The target is a phosphoesterase, or possibly one domain of it, with this sequence: MKWVIVSDNHRKRDILTDIVSVHDDADIFIHLGDSEFDYSDPELKPYIRVAGNCDYGHQFKSSTRIQMQHINAFVTHGHLYNVGRSRMKLAEVAAEANCNLAFYGHTHVKHIETVQGVVCINPGSIAQSRSEDTETYAVFTVEEENQMITYYNQNHEIVDKEIILL

The starting design is a 92-residue minibinder: SMTPEQQGAKRFIEDAVARAGGDDAAVDRAAKEAVRQFSIDSLLYALLWLENRAGDPDVLRRLRLFKKNATYYAAVRGVDEFVFPSEAATRQ

Backbone model:
């Protein structure tokens, strides 16, 4: 199982398409919002996407739920759940949706935190990091029941890895 | 053991991929039509079943393209939950 999670590219062109090309063996591609593209933009087409606070259009959903095997992921931008301050509300909403995993963006800070039994994961911003970390996206893998997040930079080089306990 | 809808989705996808050949635009049009006729859950089940049995790399590429396009068109129609079946679910 391989999922690619990208967020907050803020009008940056080509990187979304490049990521799909580099990770063409991925099962799914997820965009957490703030592309600032039209919903029908060709660069978004490979991605299951949600609306960020900078996205306009009625076709964008505020959240989606993705299930594959034992993974139940709540997917949202996070701006509706005060994720800049705390992941508490995000974790509550994810748990109410029967999710053990929540992907969020908005803060532009790569982060992993378990809150009330929900693992909350931010891939960072691929365009505008707001931390000392570089711009990143994340790849979630499950191999032989080992769950891992791998962070990549804009050049598709690994910059961090973390084991996920679900 | 497929449901009648899953069997219908499987036949639709098989026919569409066979007719398309190398025409990616034909795969896209077929995926758009498929989400009008079948649930995304039935399409994803049928796609996994076909992908696991595809011997031809070009057929496998077209099935994966169909899946990407179908998930896009399902989202356009307001789908906000995607359940991806396991290999075990498609063996029977």
């Amino acid at each position: 199982m391989k999922w690619v999670i990208v967020s907050d590219n803020h009008r940056k062109r080509d990187i979304l398409t490049d990521i799909v090309s580099v990770h063409d063996d991925a099962d799914i591609f997820i965009h957490l919002g703030d592309s600032e593209f039209d919903y029908s933009d060709p660069e978004l087409k490979p991605y299951i996407r949600v609306a960020g606070n900078c996205d306009y259009g009625h076709q964008f959903k505020s959240s989606t739920r993705i299930q594959m095997q034992h993974i139940n992921a709540f997917v949202t931008h996070g701006h509706l759940y005060n994720v800049g301050r705390s992941r508490m509300k995000l974790a509550e909403v994810a748990a109410e949706a029967n999710c053990n995993l929540a992907f969020y963006g908005h803060t532009h800070v790569k982060h992993i935190e378990t809150v009330q039994g929900v693992v909350c994961i931010n891939p960072g911003s691929i365009a505008q990091s707001r931390s000392e970390d570089t711009e990143t996206y994340a790849v979630f893998t499950v191999e032989e029941e080992n769950q891992m997040i791998t962070y990549y930079n804009q050049n598709h080089e690994i910059v961090d890895k973390e084991i996920i306990l679900l | 053991s497929m449901t009648p809808e899953q069997q219908g989705a499987k036949r639709f996808i098989e026919d569409a991929v066979a007719r398309a050949g190398g025409d990616d635009a034909a795969v896209d049009r077929a995926a758009k039509e498929a989400v009008r006729q079948f649930s995304i859950d039935s399409l994803l089940y049928a796609l996994l079943w076909l992908e696991n049995r595809a011997g031809d790399p070009d057929v496998l590429r077209r099935l994966r393209l169909f899946k990407k396009n179908a998930t896009y068109y399902a989202a356009v129609r307001g789908v906000d939950e995607f359940v991806f079946p396991s290999e075990a679910a498609t063996r029977q």

The site centres on a target strand, where Arg65 and Gln67 form backbone hydrogen bonds with binder residues 80 to 84. Beside it lies a hydrophobic patch that includes the target's Ile28, Phe29, Ile48, Ile66 and Met68. The binder's fourth helix reaches this patch and the target's Lys45 and Arg49.

All structures here are predicted, and every outcome is computed from their interfaces rather than measured. Each round makes one substitution in the running best, which is initially the starting design.

## Round 1: Tyr72 to Gly

Tyr72, on the binder's fourth helix, rests against the target's Lys45 and Arg49. With glycine in its place, computed binding goes down sharply, and the binder can no longer be placed reliably. Glycine probably costs both the ring's packing surface and some helix stability.

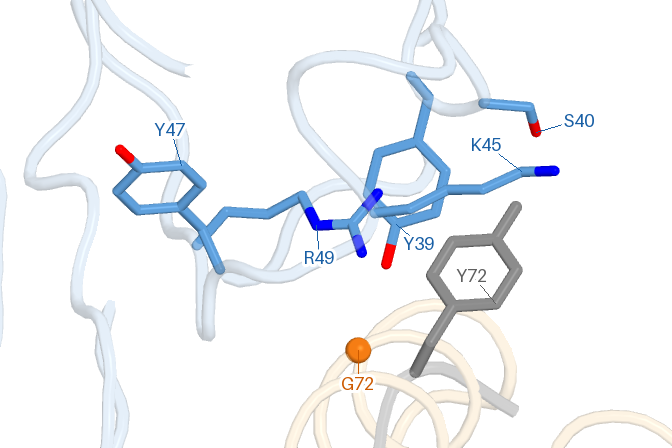
Tyr72 to Gly near target Lys45 and Arg49, with the old side chain in gray, the new residue in orange and target residues in blue. The close-ups each come from a single predicted structure, whose polar contacts are dashed; the description keeps to bonds found in a majority of the models.

## Round 2: Glu81 to Val

In the binder's strand, Glu81 lies along target Arg65 and forms a salt bridge with it. Predicted affinity decreases greatly with valine, and no dependable model of the complex emerges. Valine generally suits strands, but it may be too short to cover the arginine.

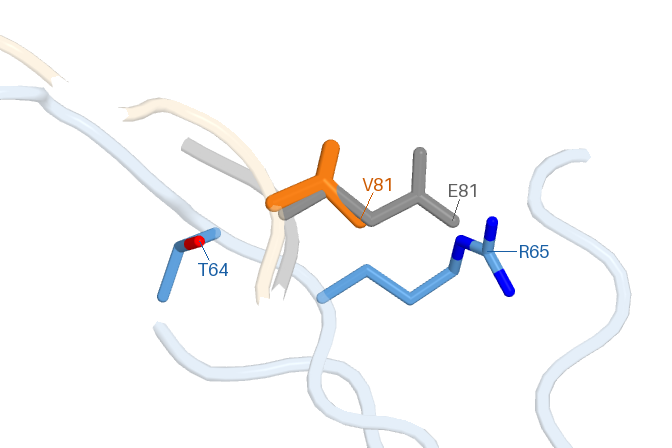
Glu81 to Val beside target Thr64 and Arg65.

## Round 3: Phe82 to Asn

The next binder residue, Phe82, sets its ring against target Ile48 while its backbone pairs with target Arg65 and Gln67. Asparagine sends computed binding far down and leaves the binder's position uncertain. A small polar amide is probably a poor partner for isoleucine.

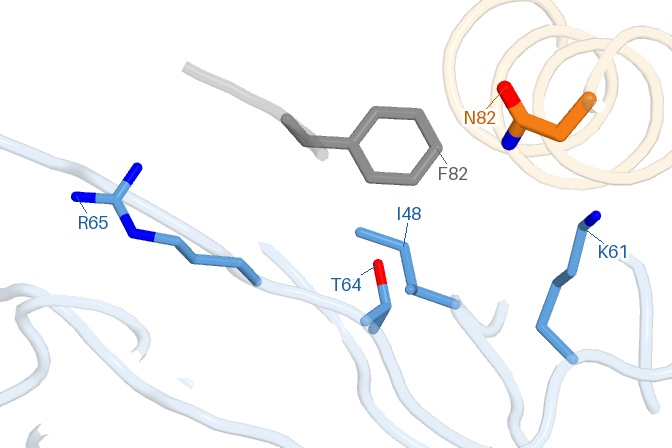
Phe82 to Asn, overlaid on the earlier design, with target Ile48 and Arg65.

## Round 4: Phe82 to Ser

Serine now replaces the same ring that meets target Ile48. Again predicted affinity decreases steeply, with no trustworthy bound arrangement. Both replacements retain the backbone groups needed for strand pairing, which suggests that the pairing needs support from side-chain packing.

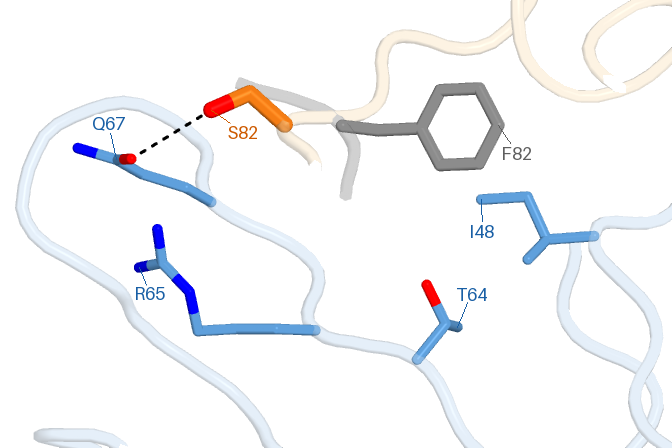
Phe82 to Ser with target Ile48, Arg65 and Gln67.

## Round 5: Glu81 to Trp

The binder's Glu81, salt-bridged to target Arg65, gives way to a large, neutral aromatic residue. Computed binding goes up by a wide margin, and this variant becomes the running best.

Trp81 lies against Arg65 without a salt bridge. Elsewhere, binder Arg64 gains a hydrogen bond to the backbone of target Asp24 and contact with Asp25. Taken with valine, this suggests that covering the arginine matters more than matching its charge. An indole offers a broad face and possibly a cation–π interaction.

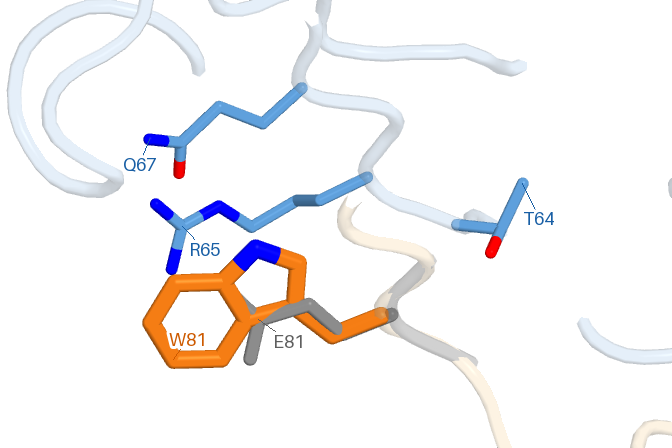
Glu81 to Trp alongside target Thr64, Arg65 and Gln67.

## Round 6: Ala75 to Lys

Ala75, on the binder's fourth helix, only grazes target Tyr39. Lysine brings a large decrease in predicted affinity, and the model cannot settle the binder on the site. One possible cause is the new positive charge near target Arg49.

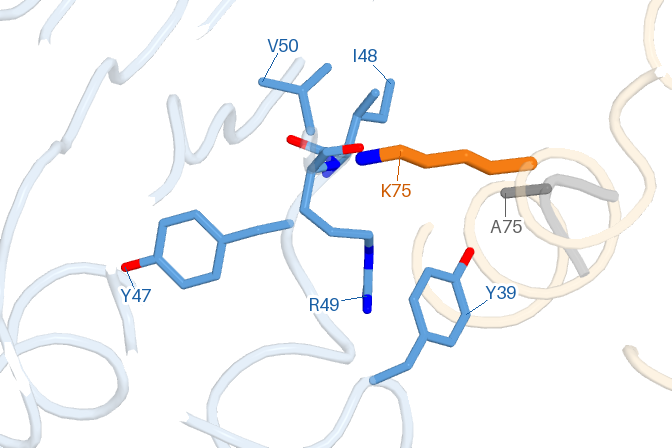
Ala75 to Lys, overlaid on the earlier design, near target Tyr39, Ile48 and Arg49.

## Round 7: Asp80 to Leu

Asp80 sits in the loop leading into the binder's strand, making backbone hydrogen bonds with target Thr64 and Arg65. Computed binding goes down heavily with leucine. The predicted complex is too uncertain to inspect, but a bulky hydrophobic side chain may suit this polar strand entrance poorly.

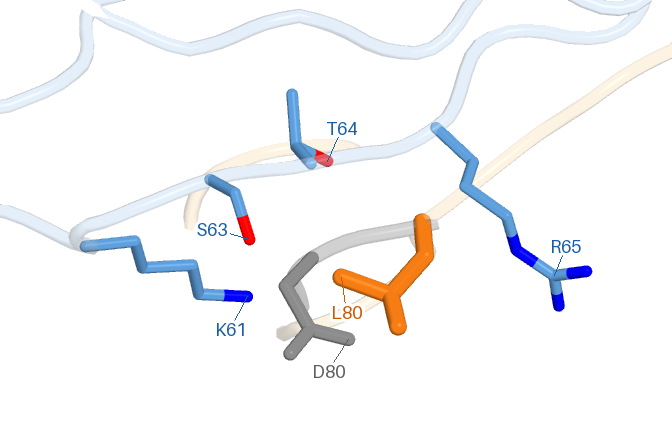
Asp80 to Leu near target Lys61, Thr64 and Arg65.

## Round 8: Lys67 to Glu

On the fourth helix, binder Lys67 makes only glancing contact with target Asp27. When its charge is reversed, predicted affinity decreases sharply and no reliable placement remains. Repulsion from Asp27 is a plausible reason, since charges interact even without close packing.

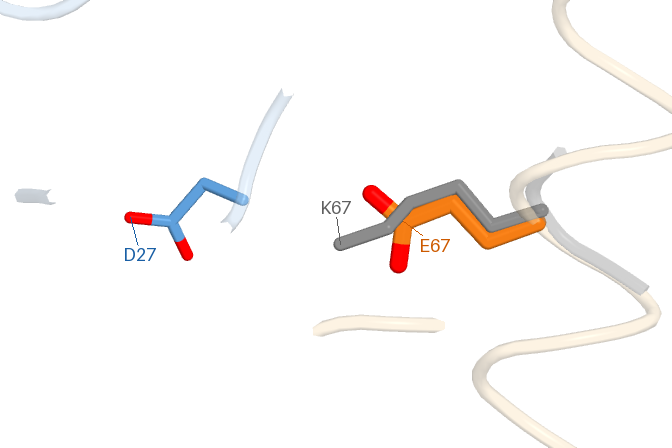
Lys67 to Glu, overlaid on the earlier design, beside target Asp27.

## Round 9: Ala75 to Gln

Binder Ala75, still just brushing target Tyr39, is replaced by glutamine. Predicted affinity increases, and Gln75 joins Trp81 in the running best.

The new side chain leans on target Ile48 and hydrogen-bonds to the backbone of target Arg49, although binder Val83 loses contact with target Gln67. Glutamine seems to supply useful reach and a hydrogen-bonding tip without lysine's charge.

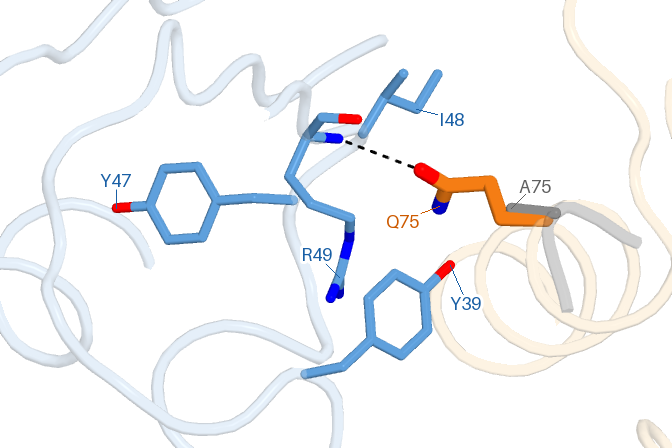
Ala75 to Gln among target Tyr39, Tyr47, Ile48 and Arg49.

## Round 10: Lys68 to Ala

In the running best, Lys68 extends from the fourth helix across target Val20, Phe29 and Pro46. Shortening it to alanine drives computed binding far down.

Ala68 scarcely reaches target Lys45 and Pro46. Binder Arg64 loses its packing against target Asp25 and binder Tyr73 its contacts with Lys45, though Val83 regains target Gln67. The lysine's long hydrocarbon stem probably serves as a hydrophobic contact that a methyl group cannot replace.

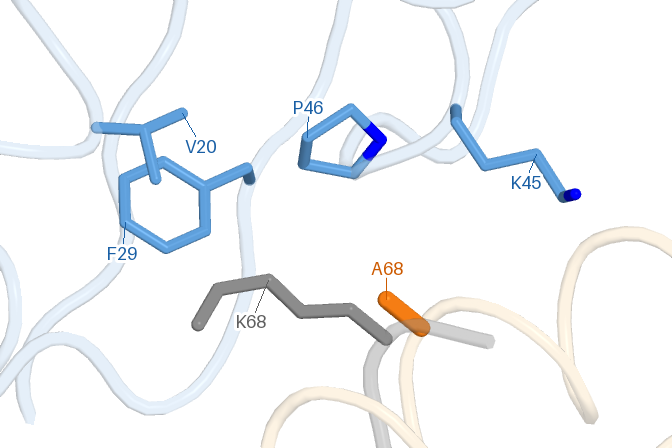
Lys68 to Ala with target Val20, Phe29, Lys45 and Pro46.

## Round 11: Gln75 to Arg

Binder Gln75 touches target Ile48 and bonds to the backbone of Arg49. With arginine here, predicted affinity decreases greatly, and the docking becomes uncertain. Both lysine and arginine fare badly at this position, so positive charge near Arg49, or their extra length, is the likely problem.

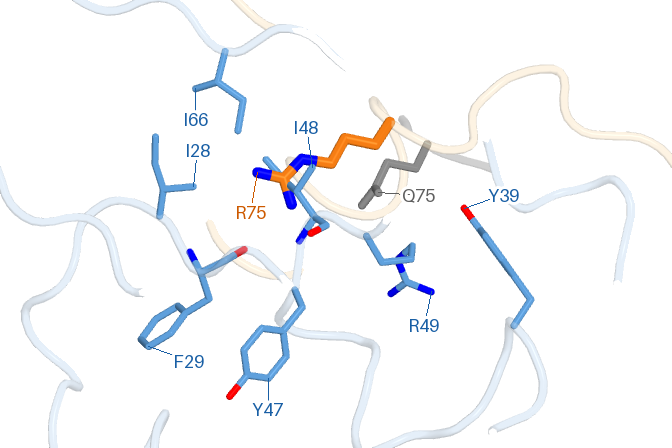
Gln75 to Arg, overlaid on the earlier design, near target Tyr47, Ile48 and Arg49.

## Round 12: Tyr72 to Gln

The binder's Tyr72 now nestles against target Tyr39 as well as Lys45 and Arg49. Computed binding goes down steeply with glutamine, leaving no convincing bound structure. Because glutamine is comfortable in helices, the missing ring is a better explanation than flexibility for both this result and the glycine one.

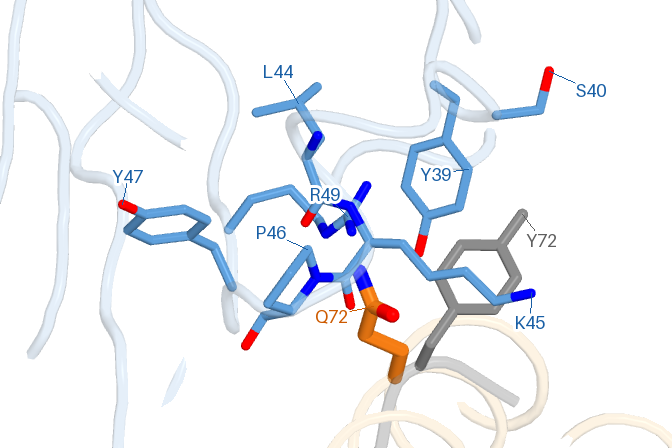
Tyr72 to Gln, overlaid on the earlier design, with target Tyr39, Lys45 and Arg49.

## Round 13: Asn52 to Arg

Asn52, on the binder's third helix, has no consistent contact with the target. Computed binding goes up with arginine, and the substitution is carried forward.

Arg52 has no consistent target partner either. Binder Asp80 gains packing against target Thr64, while binder Phe84 loses contact with target Ile48. These shifts do not explain the gain.

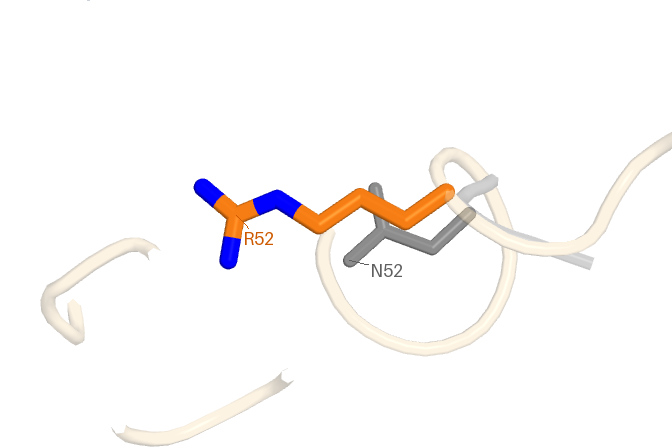
Asn52 to Arg, with no target residue close enough to draw.

## Round 14: Phe84 to Leu

In the binder's strand, Phe84 sits against target Ile28, Ile66 and Met68 and pairs with the backbone of Gln67. Leucine increases predicted affinity and enters the running best.

Leu84 keeps the backbone pairing and the contacts with Ile28 and Met68, trading Ile66 for target Trp3. Elsewhere, binder Leu48 meets target Asp27, binder Arg64 forms a salt bridge with target Asp24, and binder Lys67 bonds to the backbone of target Ala26. Binder Tyr73 loses its hydrogen bond to target Lys45. The smaller hydrophobic residue may let the binder settle closer to the target's acidic loop.

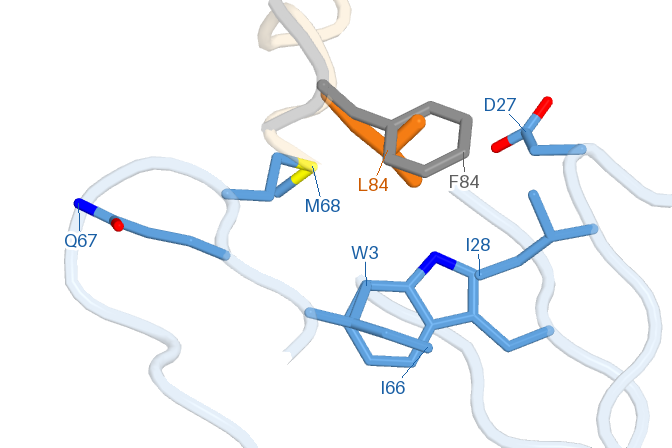
Phe84 to Leu among target Trp3, Ile28, Ile66 and Met68.

## Round 15: Thr71 to Asp

Thr71, on the binder's fourth helix, presses against target Ile48. Aspartate causes a large decrease in predicted affinity, and the complex is no longer modelled with confidence. Burying a carboxylate against a hydrophobic side chain probably strips away its water without offering a polar partner.

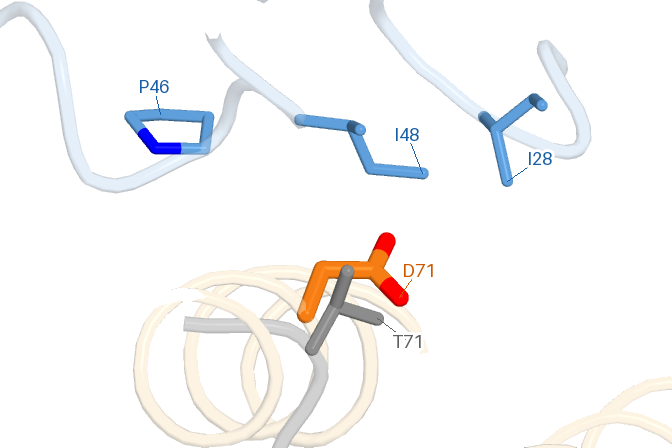
Thr71 to Asp, overlaid on the earlier design, near target Ile28, Pro46 and Ile48.

## Round 16: Asp80 to Thr

Binder Asp80 rests on target Thr64 and retains its backbone hydrogen bonds with Thr64 and Arg65. Computed binding is essentially unchanged with threonine, so the running best keeps aspartate.

Thr80 preserves those contacts and adds one with target Lys61. Negative charge appears dispensable here, while the contrast with leucine suggests a preference for small polar residues.

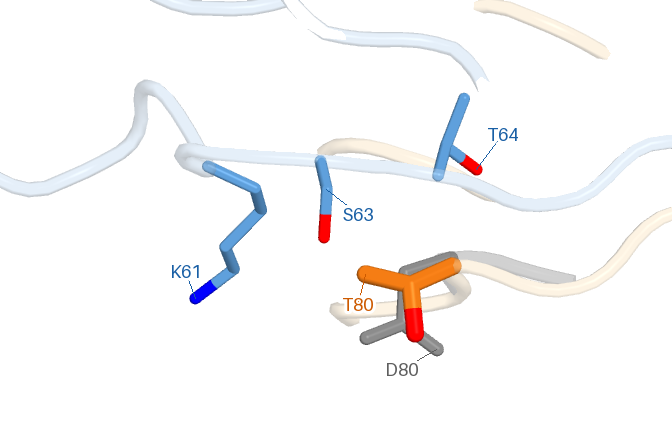
Asp80 to Thr beside target Lys61, Ser63 and Thr64.

## The final design and what the target wants

The best design overall comes from round 14 and carries Glu81 to Trp, Ala75 to Gln, Asn52 to Arg and Phe84 to Leu. Its interface is modelled with confidence, and its predicted affinity is far above that of the start.

Its sequence is: SMTPEQQGAKRFIEDAVARAGGDDAAVDRAAKEAVRQFSIDSLLYALLWLERRAGDPDVLRRLRLFKKNATYYAQVRGVDWFVLPSEAATRQ

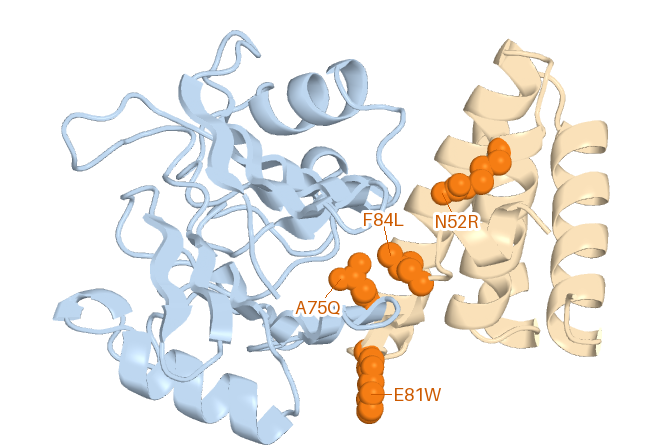
The final complex, with the target in pale blue, the binder in pale orange and side chains that differ from the start as orange spheres.

The predictions favor a binder strand paired with the backbone of target Arg65 and Gln67 and supported by side-chain packing. Along that stretch they prefer a small polar residue at binder position 80, tryptophan at 81 over target Arg65, phenylalanine at 82 against target Ile48, and leucine at 84 in the hydrophobic patch.

On the binder's fourth helix, they favor threonine at 71, an aromatic ring at 72, a neutral amide at 75 that reaches the target backbone, and a long hydrocarbon stem at 68. Positive residues at 64 and 67 face the target's acidic loop, although only 67 is tested directly. Arginine at 52 on the third helix also helps, for unclear reasons.

The changes to avoid, by these predictions, are negative charge at binder positions 67 or 71, long positive side chains at 75, leucine at 80, valine at 81, and the loss of packing surface at 68, 72 or 82.